# Nanobody mutations against a GIY-YIG domain-containing protein

The target is a GIY-YIG domain-containing protein from unclassified Chloroflexota.

Target sequence: MTFYIYILLCADETYYTGLTSDLTRRLREHTSGKDHRAFTYSRRPVKLVWFEEIGDKETARLREKQVKNMRREKKEALAQNGKDSLEDALKSLDKGQRFKESRGNSG

Starting nanobody, numbered sequentially along the chain: QVQLVESGGGLVQPGGSLRLSCAASGFTFSIFAMGWFRQDPGKEREFVAALDSNGRSTAYADSVKGRFTISRDNAKNTLYLQMNNPKPEDTAVYYCARGRGNALYIPRELFRYWGQGTQVTVSS

Here is the predicted structure of the unmutated complex.
């Protein structure tokens, strides 16, 4: 099962670190405001500024802790490296939801 | 699920040119860093080139700098390697690979998914 660690830049310039098995769905939840209890709800709009795919749940949990505990300047460095490309990628993620990723030949 | 299919290999003369293509499917191509690797029989795969998800940041092996150019077309879900002035040492099977995330330094350490490869032979 595939997991994603990701960093969002919130409107108040706070960085949010998350872990999910479905990055497209989770980003949609953060941006749509359906989860009014989420940390990011009152801090919208949010931008996906970095992510990393990990194939193992236990490794993903350890990596999430590591990324969450990074100092702000390190999170800024990660965000700067992927800043412009992720705005376009977010648009592609919205379009990509119609490709039925769960129904492909790969398990 | 993730599929990478390389094409465009073949026989090329030294000093000529060849363009490799990699068609991607089963994932959102535009958010991942991508790369090219190559392998001689009996040797480990060797890094050739990589670029981030938008193609702005690139990295090349020293042996191909100035001769090879990596590029991508996110609208066509396709990765390219333009091979100019190839040398006999560039003879290898070339593999398309997907990185673990959007940023270039992530692909440097681990690529998770690979194509079947395409043979490039540079005549001596």
């Amino acid at each position: 099962m595939t997991f994603y660690i990701y960093i969002l830049l919130c409107a108040d310039e706070t960085y949010y670190t998350g872990l999910t098995s479905d990055l497209t769905r989770r980003l949609r939840e953060h941006t749509s405001g359906k989860d009014h209890r989420a940390f990011t709800y009152s801090r919208r709009p949010v931008k996906l500024v970095w992510f990393e795919e990990i194939g193992d749940k236990e490794t993903a949990r350890l990596r999430e802790k590591q990324v969450k505990n990074m100092r702000r300047e390190k999170k800024e460095a990660l965000a700067q490296n992927g800043k412009d490309s992720l705005e376009d990628a977010l648009k592609s993620l919205d379009k990509g939801q119609r490709f039925k990723e769960s129904r492909g030949n790969s398990g | 699920q993730v599929q990478l299919v390389e094409s465009g290999g073949g026989l090329v003369q030294p000093g000529g040119s060849l363009r490799l293509s990699c068609a991607a499917s089963g994932f959102t191509f535009s958010i991942f860093a991508m790369g090219w690797f190559r392998q001689d029989p009996g040797k480990e795969r060797e890094f050739v080139a990589a670029l981030d998800s938008n193609g702005r940041s690139t990295a090349y092996a020293d042996s191909v700098k100035g001769r090879f150019t990596i590029s991508r077309d996110n609208a066509k879900n396709t990765l390219y390697l333009q091979m100019n002035n190839p040398k006999p040492e560039d003879t290898a099977v070339y593999y398309c690979a997907r990185g673990r995330g959007n940023a270039l330094y992530i692909p440097r350490e681990l690529f998770r998914y690979w194509g079947q490869g395409t043979q490039v032979t540079v005549s001596s």

All structures and binding outcomes here are computed predictions rather than measurements.

## Candidate 1: I31T/F32L

I31T/F32L, in CDR1, is predicted to weaken binding relative to the starting nanobody, which serves as the template. Position 31 becomes polar and position 32 loses its aromatic ring. Neither design has a reliable placement on the target, so contacts cannot explain the difference.

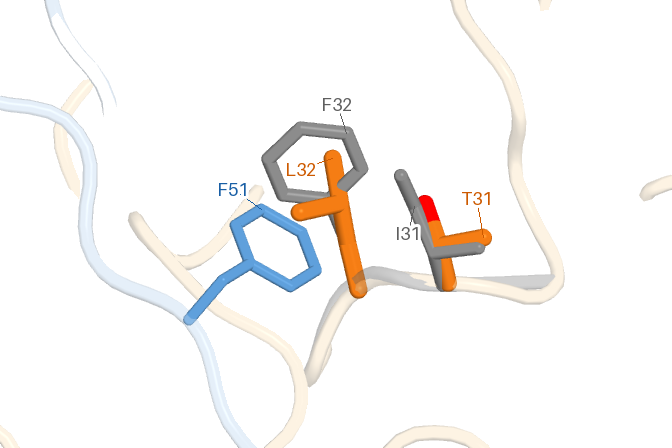
I31T/F32L near target F51, with the old binder laid onto the new pose; old side chains are gray, new ones orange and target residues blue. In every panel, a dashed line is a polar contact in that particular model; the text counts only contacts that most of the models share.

## Candidate 2: F32L/R100L/Y113F

Predicted affinity decreases with F32L/R100L/Y113F. Alongside the CDR1 change, CDR3 loses a positive charge and a hydroxyl. The binding mode remains unresolved, and the template is unchanged.

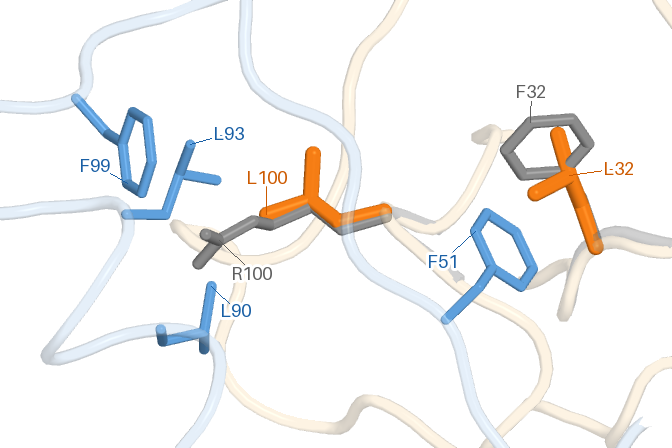
R100L and F32L with target F51, L90, L93 and F99, the old binder laid onto the new pose.

## Candidate 3: N54Q/G99R/Y113H

N54Q/G99R/Y113H gives a predicted loss. It lengthens an amide in CDR2 and, in CDR3, replaces a flexible glycine with arginine and a tyrosine with histidine. With no trustworthy pose to show why, the starting sequence stays the template.

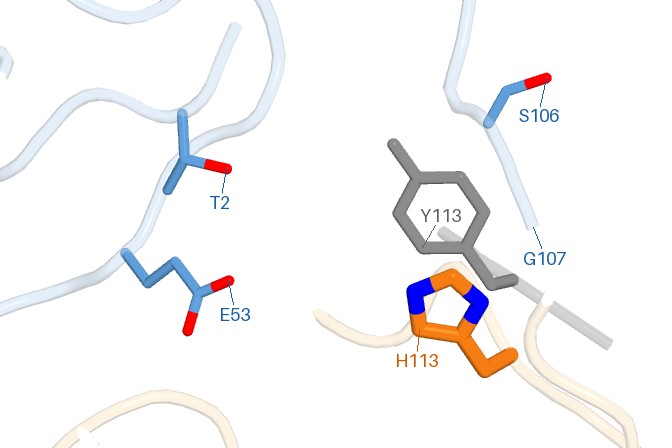
Y113H with target T2, E53, S106 and G107.

## Candidate 4: I31V/N54I/Y105D

I31V/N54I/Y105D is predicted to strengthen binding, and a defined pose emerges. In CDR1, V31 nestles against target F51, L86, A89 and F99, a nonpolar patch that suits a compact hydrophobic side chain. In CDR2, I54 rests against target D84 and S85, while D105 in CDR3 only grazes target W50 and L78.

The packing at 31 and 54 is a plausible source of the improvement, though no mutation is tested alone. All three enter the template.

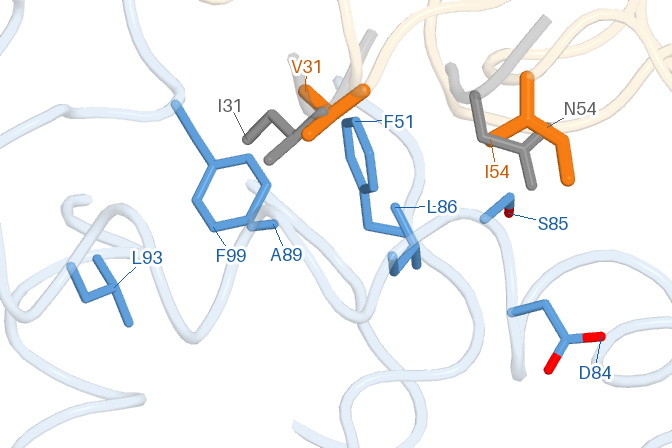
I31V and N54I with target F51, D84, S85, L86, A89, L93 and F99.

## Candidate 5: F32G/G101I/N102S

F32G/G101I/N102S brings a large predicted loss. In the template, binder F32 lies against target F51 and E53, and G101 skims F51 and E52. Binder N102 hydrogen-bonds to the backbone of target F51 and contacts F51 and L86.

The candidate has no dependable pose. Removing the ring, adding bulk at a glycine and shortening the asparagine could each disturb the fit against this target strand. None is kept.

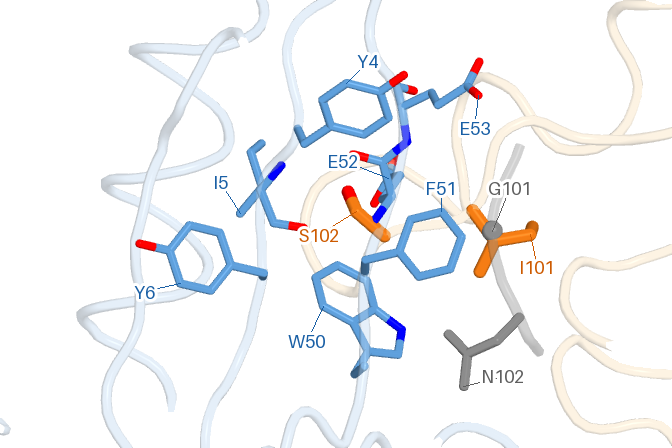
N102S and G101I laid onto the earlier design's pose, with target Y4, I5, Y6, W50, F51, E52 and E53.

## Candidate 6: V31Q/R98H

V31Q/R98H is expected to reduce affinity sharply. Polar glutamine replaces the valine in the target's hydrophobic patch. In CDR3, R98 forms a salt bridge with target E53, which a shorter, mostly neutral histidine is unlikely to reproduce. Either change could explain why the pose becomes uncertain, and the template stands.

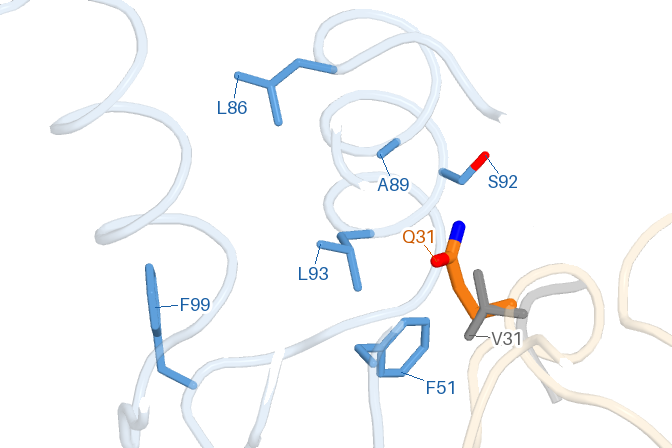
V31Q with target F51, L86, A89, S92, L93 and F99.

## Candidate 7: T28D/I54N/R112N

Predicted affinity falls steeply with T28D/I54N/R112N. In the template, CDR1's T28 hydrogen-bonds to the backbone of target R98, I54 contacts target D84 and S85, and CDR3's R112 makes a second salt bridge to target E53. The mutations alter all three contact points, and the model no longer settles on a placement. Their shares of the loss cannot be separated, and all are discarded.

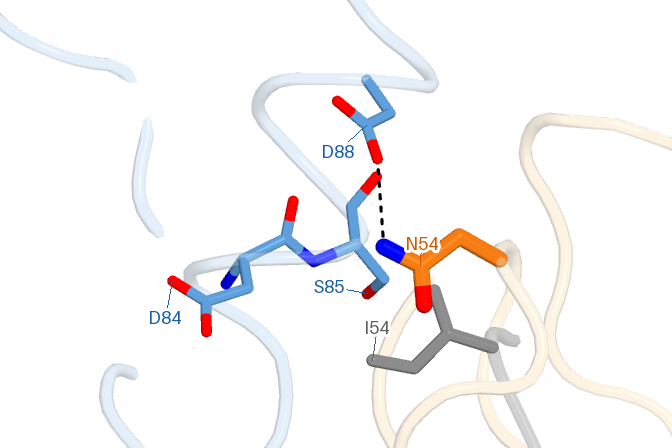
I54N with target D84, S85 and D88.

## Candidate 8: R100G

R100G alone is predicted to weaken binding. Binder R100 lies along target E52 and forms a salt bridge with it, while its backbone hydrogen-bonds to that of target E53. Glycine removes the side chain and leaves the pose in doubt, suggesting that the arginine helps anchor this template. It is retained.

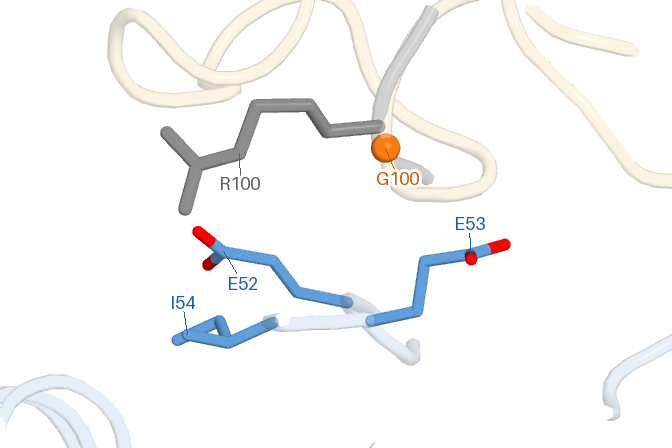
R100G with target E52, E53 and I54.

## Candidate 9: G26F/R98K

G26F/R98K leaves predicted affinity about the same. K98 preserves the salt bridge to target E53, consistent with either positive side chain serving here. In CDR1, G26 has a backbone hydrogen bond to target S102, whereas F26 makes no lasting contact. The bond from binder S53 to target S85 also disappears. With no net advantage, the template stays.

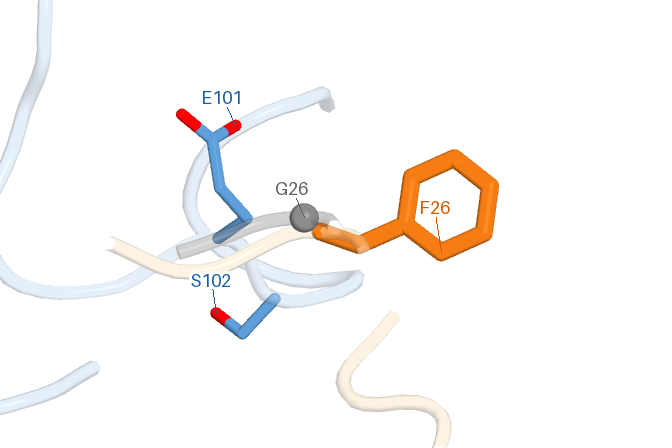
G26F with target E101 and S102.

## Candidate 10: P107E/L110N

P107E/L110N yields a predicted gain. Neither CDR3 position contacts the target consistently, before or after. Elsewhere, the hydrogen bonds from binder G26 to target S102 and from binder Y113 to target E101 vanish, and binder R100 comes close to the like-charged target R63.

These contacts do not explain the gain. The more polar residues may act indirectly, through the shape of the loop. Both join the template.

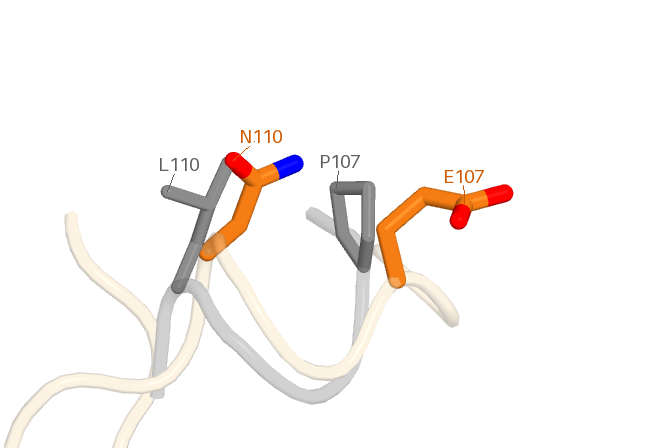
P107E and L110N, with no target residue close enough to be drawn.

## Candidate 11: G26T/A103S/Y113K

G26T/A103S/Y113K is expected to reduce affinity. T26 brushes target K100, where glycine had no persistent contact, and S103 touches target W50 as lightly as alanine did. K113 trades the tyrosine's faint contact with target E53 for a salt bridge to E101.

The pose shifts: binder F32 reaches target F99 and binder R100 leaves target R63, but binder S53 loses its bond to target S85. The new salt bridge is evidently not enough to make the set favorable, and the template is kept.

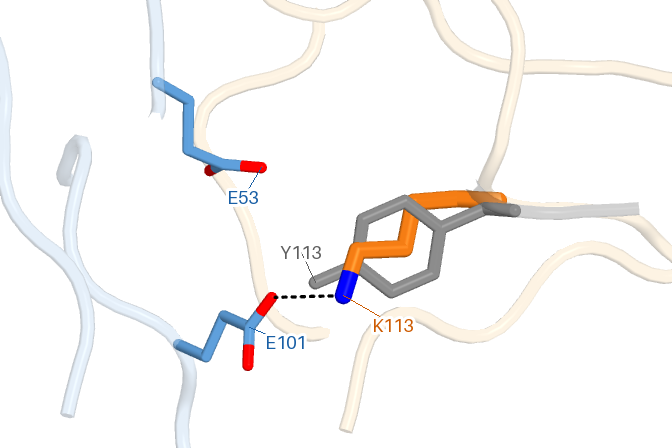
Y113K with target E53 and E101.

## Candidate 12: R100G

R100G, now on the template carrying P107E/L110N, produces a large predicted gain. Glycine gives up the packing and salt bridge with target E52 but keeps the backbone hydrogen bond to E53. It also removes the positive charge beside target R63.

The pose moves, and CDR1 gathers around target S92: T28 and V31 lean against it, and S30 hydrogen-bonds to it. Contacts are lost between binder V31 and target L86, binder F32 and target F51, and binder D52 and target N81.

The same mutation gave a predicted loss in candidate 8, whose template lacked the close approach to R63. Relief of that repulsion, together with room to reseat CDR1, may explain the reversal. G100 enters the template.

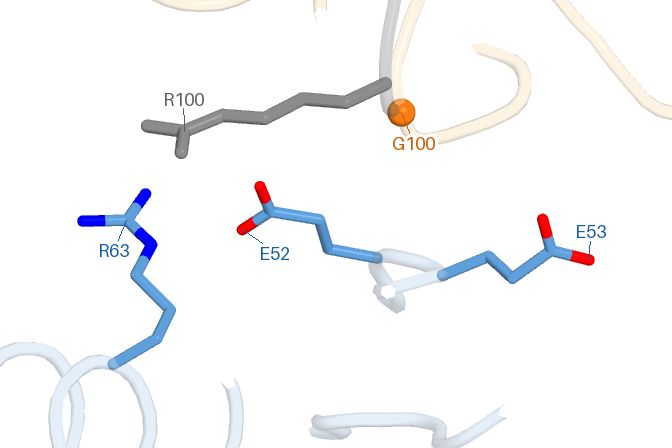
R100G with target E52, E53 and R63.

## Candidate 13: F32M

With F32M, predicted affinity decreases sharply. Binder F32 rests against target E53, whereas methionine contacts F51 in a shifted pose. Binder N102 gains packing and a hydrogen bond at target F51, but D105 approaches the like-charged target E52, and T28, S30 and V31 all lose target S92. The rigid ring may help hold CDR1 in position, and F32 stays.

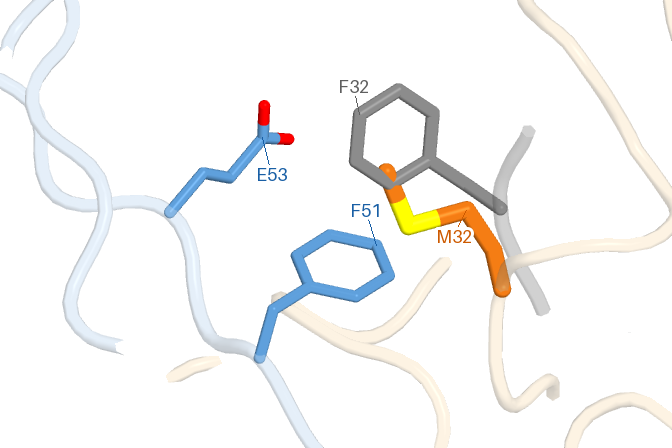
F32M with target F51 and E53.

## Candidate 14: F32R

F32R is predicted to weaken binding greatly. The arginine lies against target F51 and forms a salt bridge with E53, but the pose shifts. Binder S30 loses its bond to target S92, V31 leaves target L93, and A103 leaves target N81. Charge pairing apparently cannot replace the fit of phenylalanine, which remains in the template.

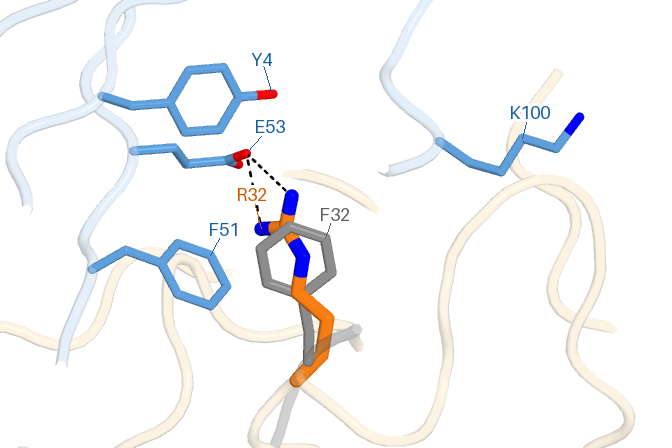
F32R with target Y4, F51, E53 and K100.

## Candidate 15: S30H

S30H results in a predicted loss. Like serine, histidine hydrogen-bonds to target S92, and it adds packing there. Binder Y113 also gains a bond to the backbone of target G55. The contacts offer no clear reason for the decline, and the smaller S30 is retained.

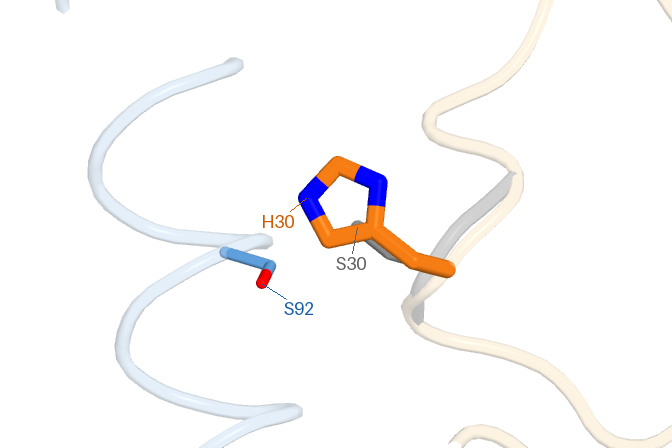
S30H with target S92.

## Candidate 16: F32M/R108E

F32M/R108E is expected to reduce affinity. This time M32 sits against target E53, as phenylalanine does, and CDR3 position 108 has no stable target contact with either charge. The contacts leave the loss unexplained, although its direction agrees with F32M alone. Neither mutation is adopted.

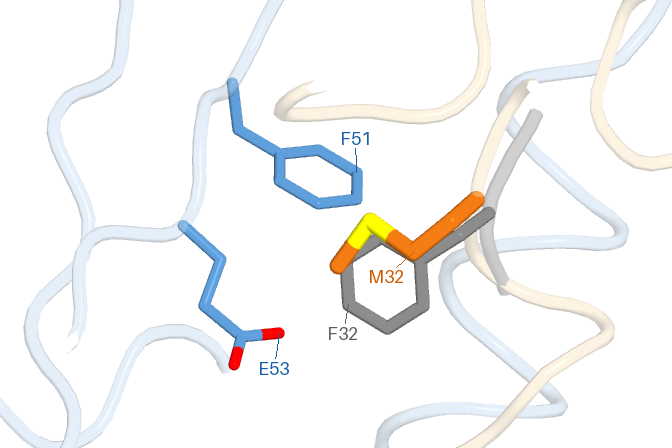
F32M with target F51 and E53.

## The resulting design

The best design is candidate 12, which carries I31V/N54I/R100G/Y105D/P107E/L110N. It has a confidently modelled interface and a large predicted gain over the start.

Final sequence: QVQLVESGGGLVQPGGSLRLSCAASGFTFSVFAMGWFRQDPGKEREFVAALDSIGRSTAYADSVKGRFTISRDNAKNTLYLQMNNPKPEDTAVYYCARGGGNALDIERENFRYWGQGTQVTVSS

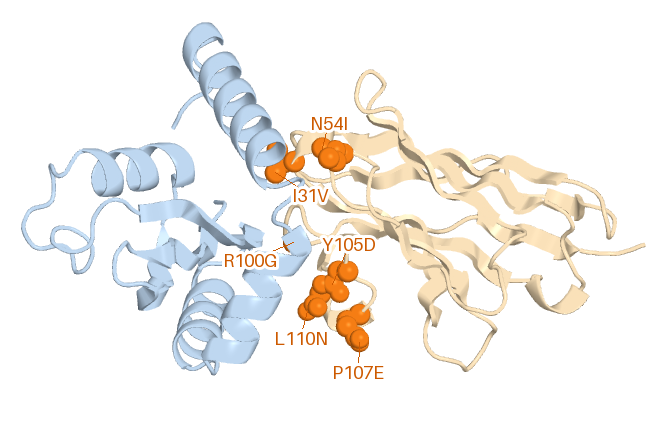
The final complex, with the target pale blue, the binder pale orange and side chains that differ from the start as orange spheres.

## What the predictions favor

The predictions favor a binder that spans the target's F51–I54 strand and the largely helical N81–L93 stretch. In CDR1, a compact hydrophobic V31 meets target F51, S92 and L93, while the small polar T28 and S30 engage S92. Aromatic F32 lies against target E53, and every candidate that replaces it shows a predicted loss. In CDR2, hydrophobic I54 contacts target S85 and D88, though its contribution is never isolated.

In CDR3, positive residues match the acidic strand. R98 pairs with target E53, where lysine also appears tolerated in an earlier template, and R112 pairs with E52 and contacts target I54 despite lying near R63. G100 supplies a backbone bond to target E53. The N102 amide group's residue hydrogen-bonds to target S85 and the G82 backbone and rests against L86 and A89, while A103 and the L104 backbone engage target N81. Away from the interface, E107 and N110 are favored as a pair, and glycine at 100 is favored only with them present.

The predictions argue against replacing F32, putting histidine at 30, or keeping arginine at 100 once it sits beside target R63. Polar residues at 31 and 54 and loss of charge at 98 or 112 also look unfavorable, though they appear only in combinations. An added salt bridge is no guarantee of a predicted gain when the pose shifts and other contacts are lost.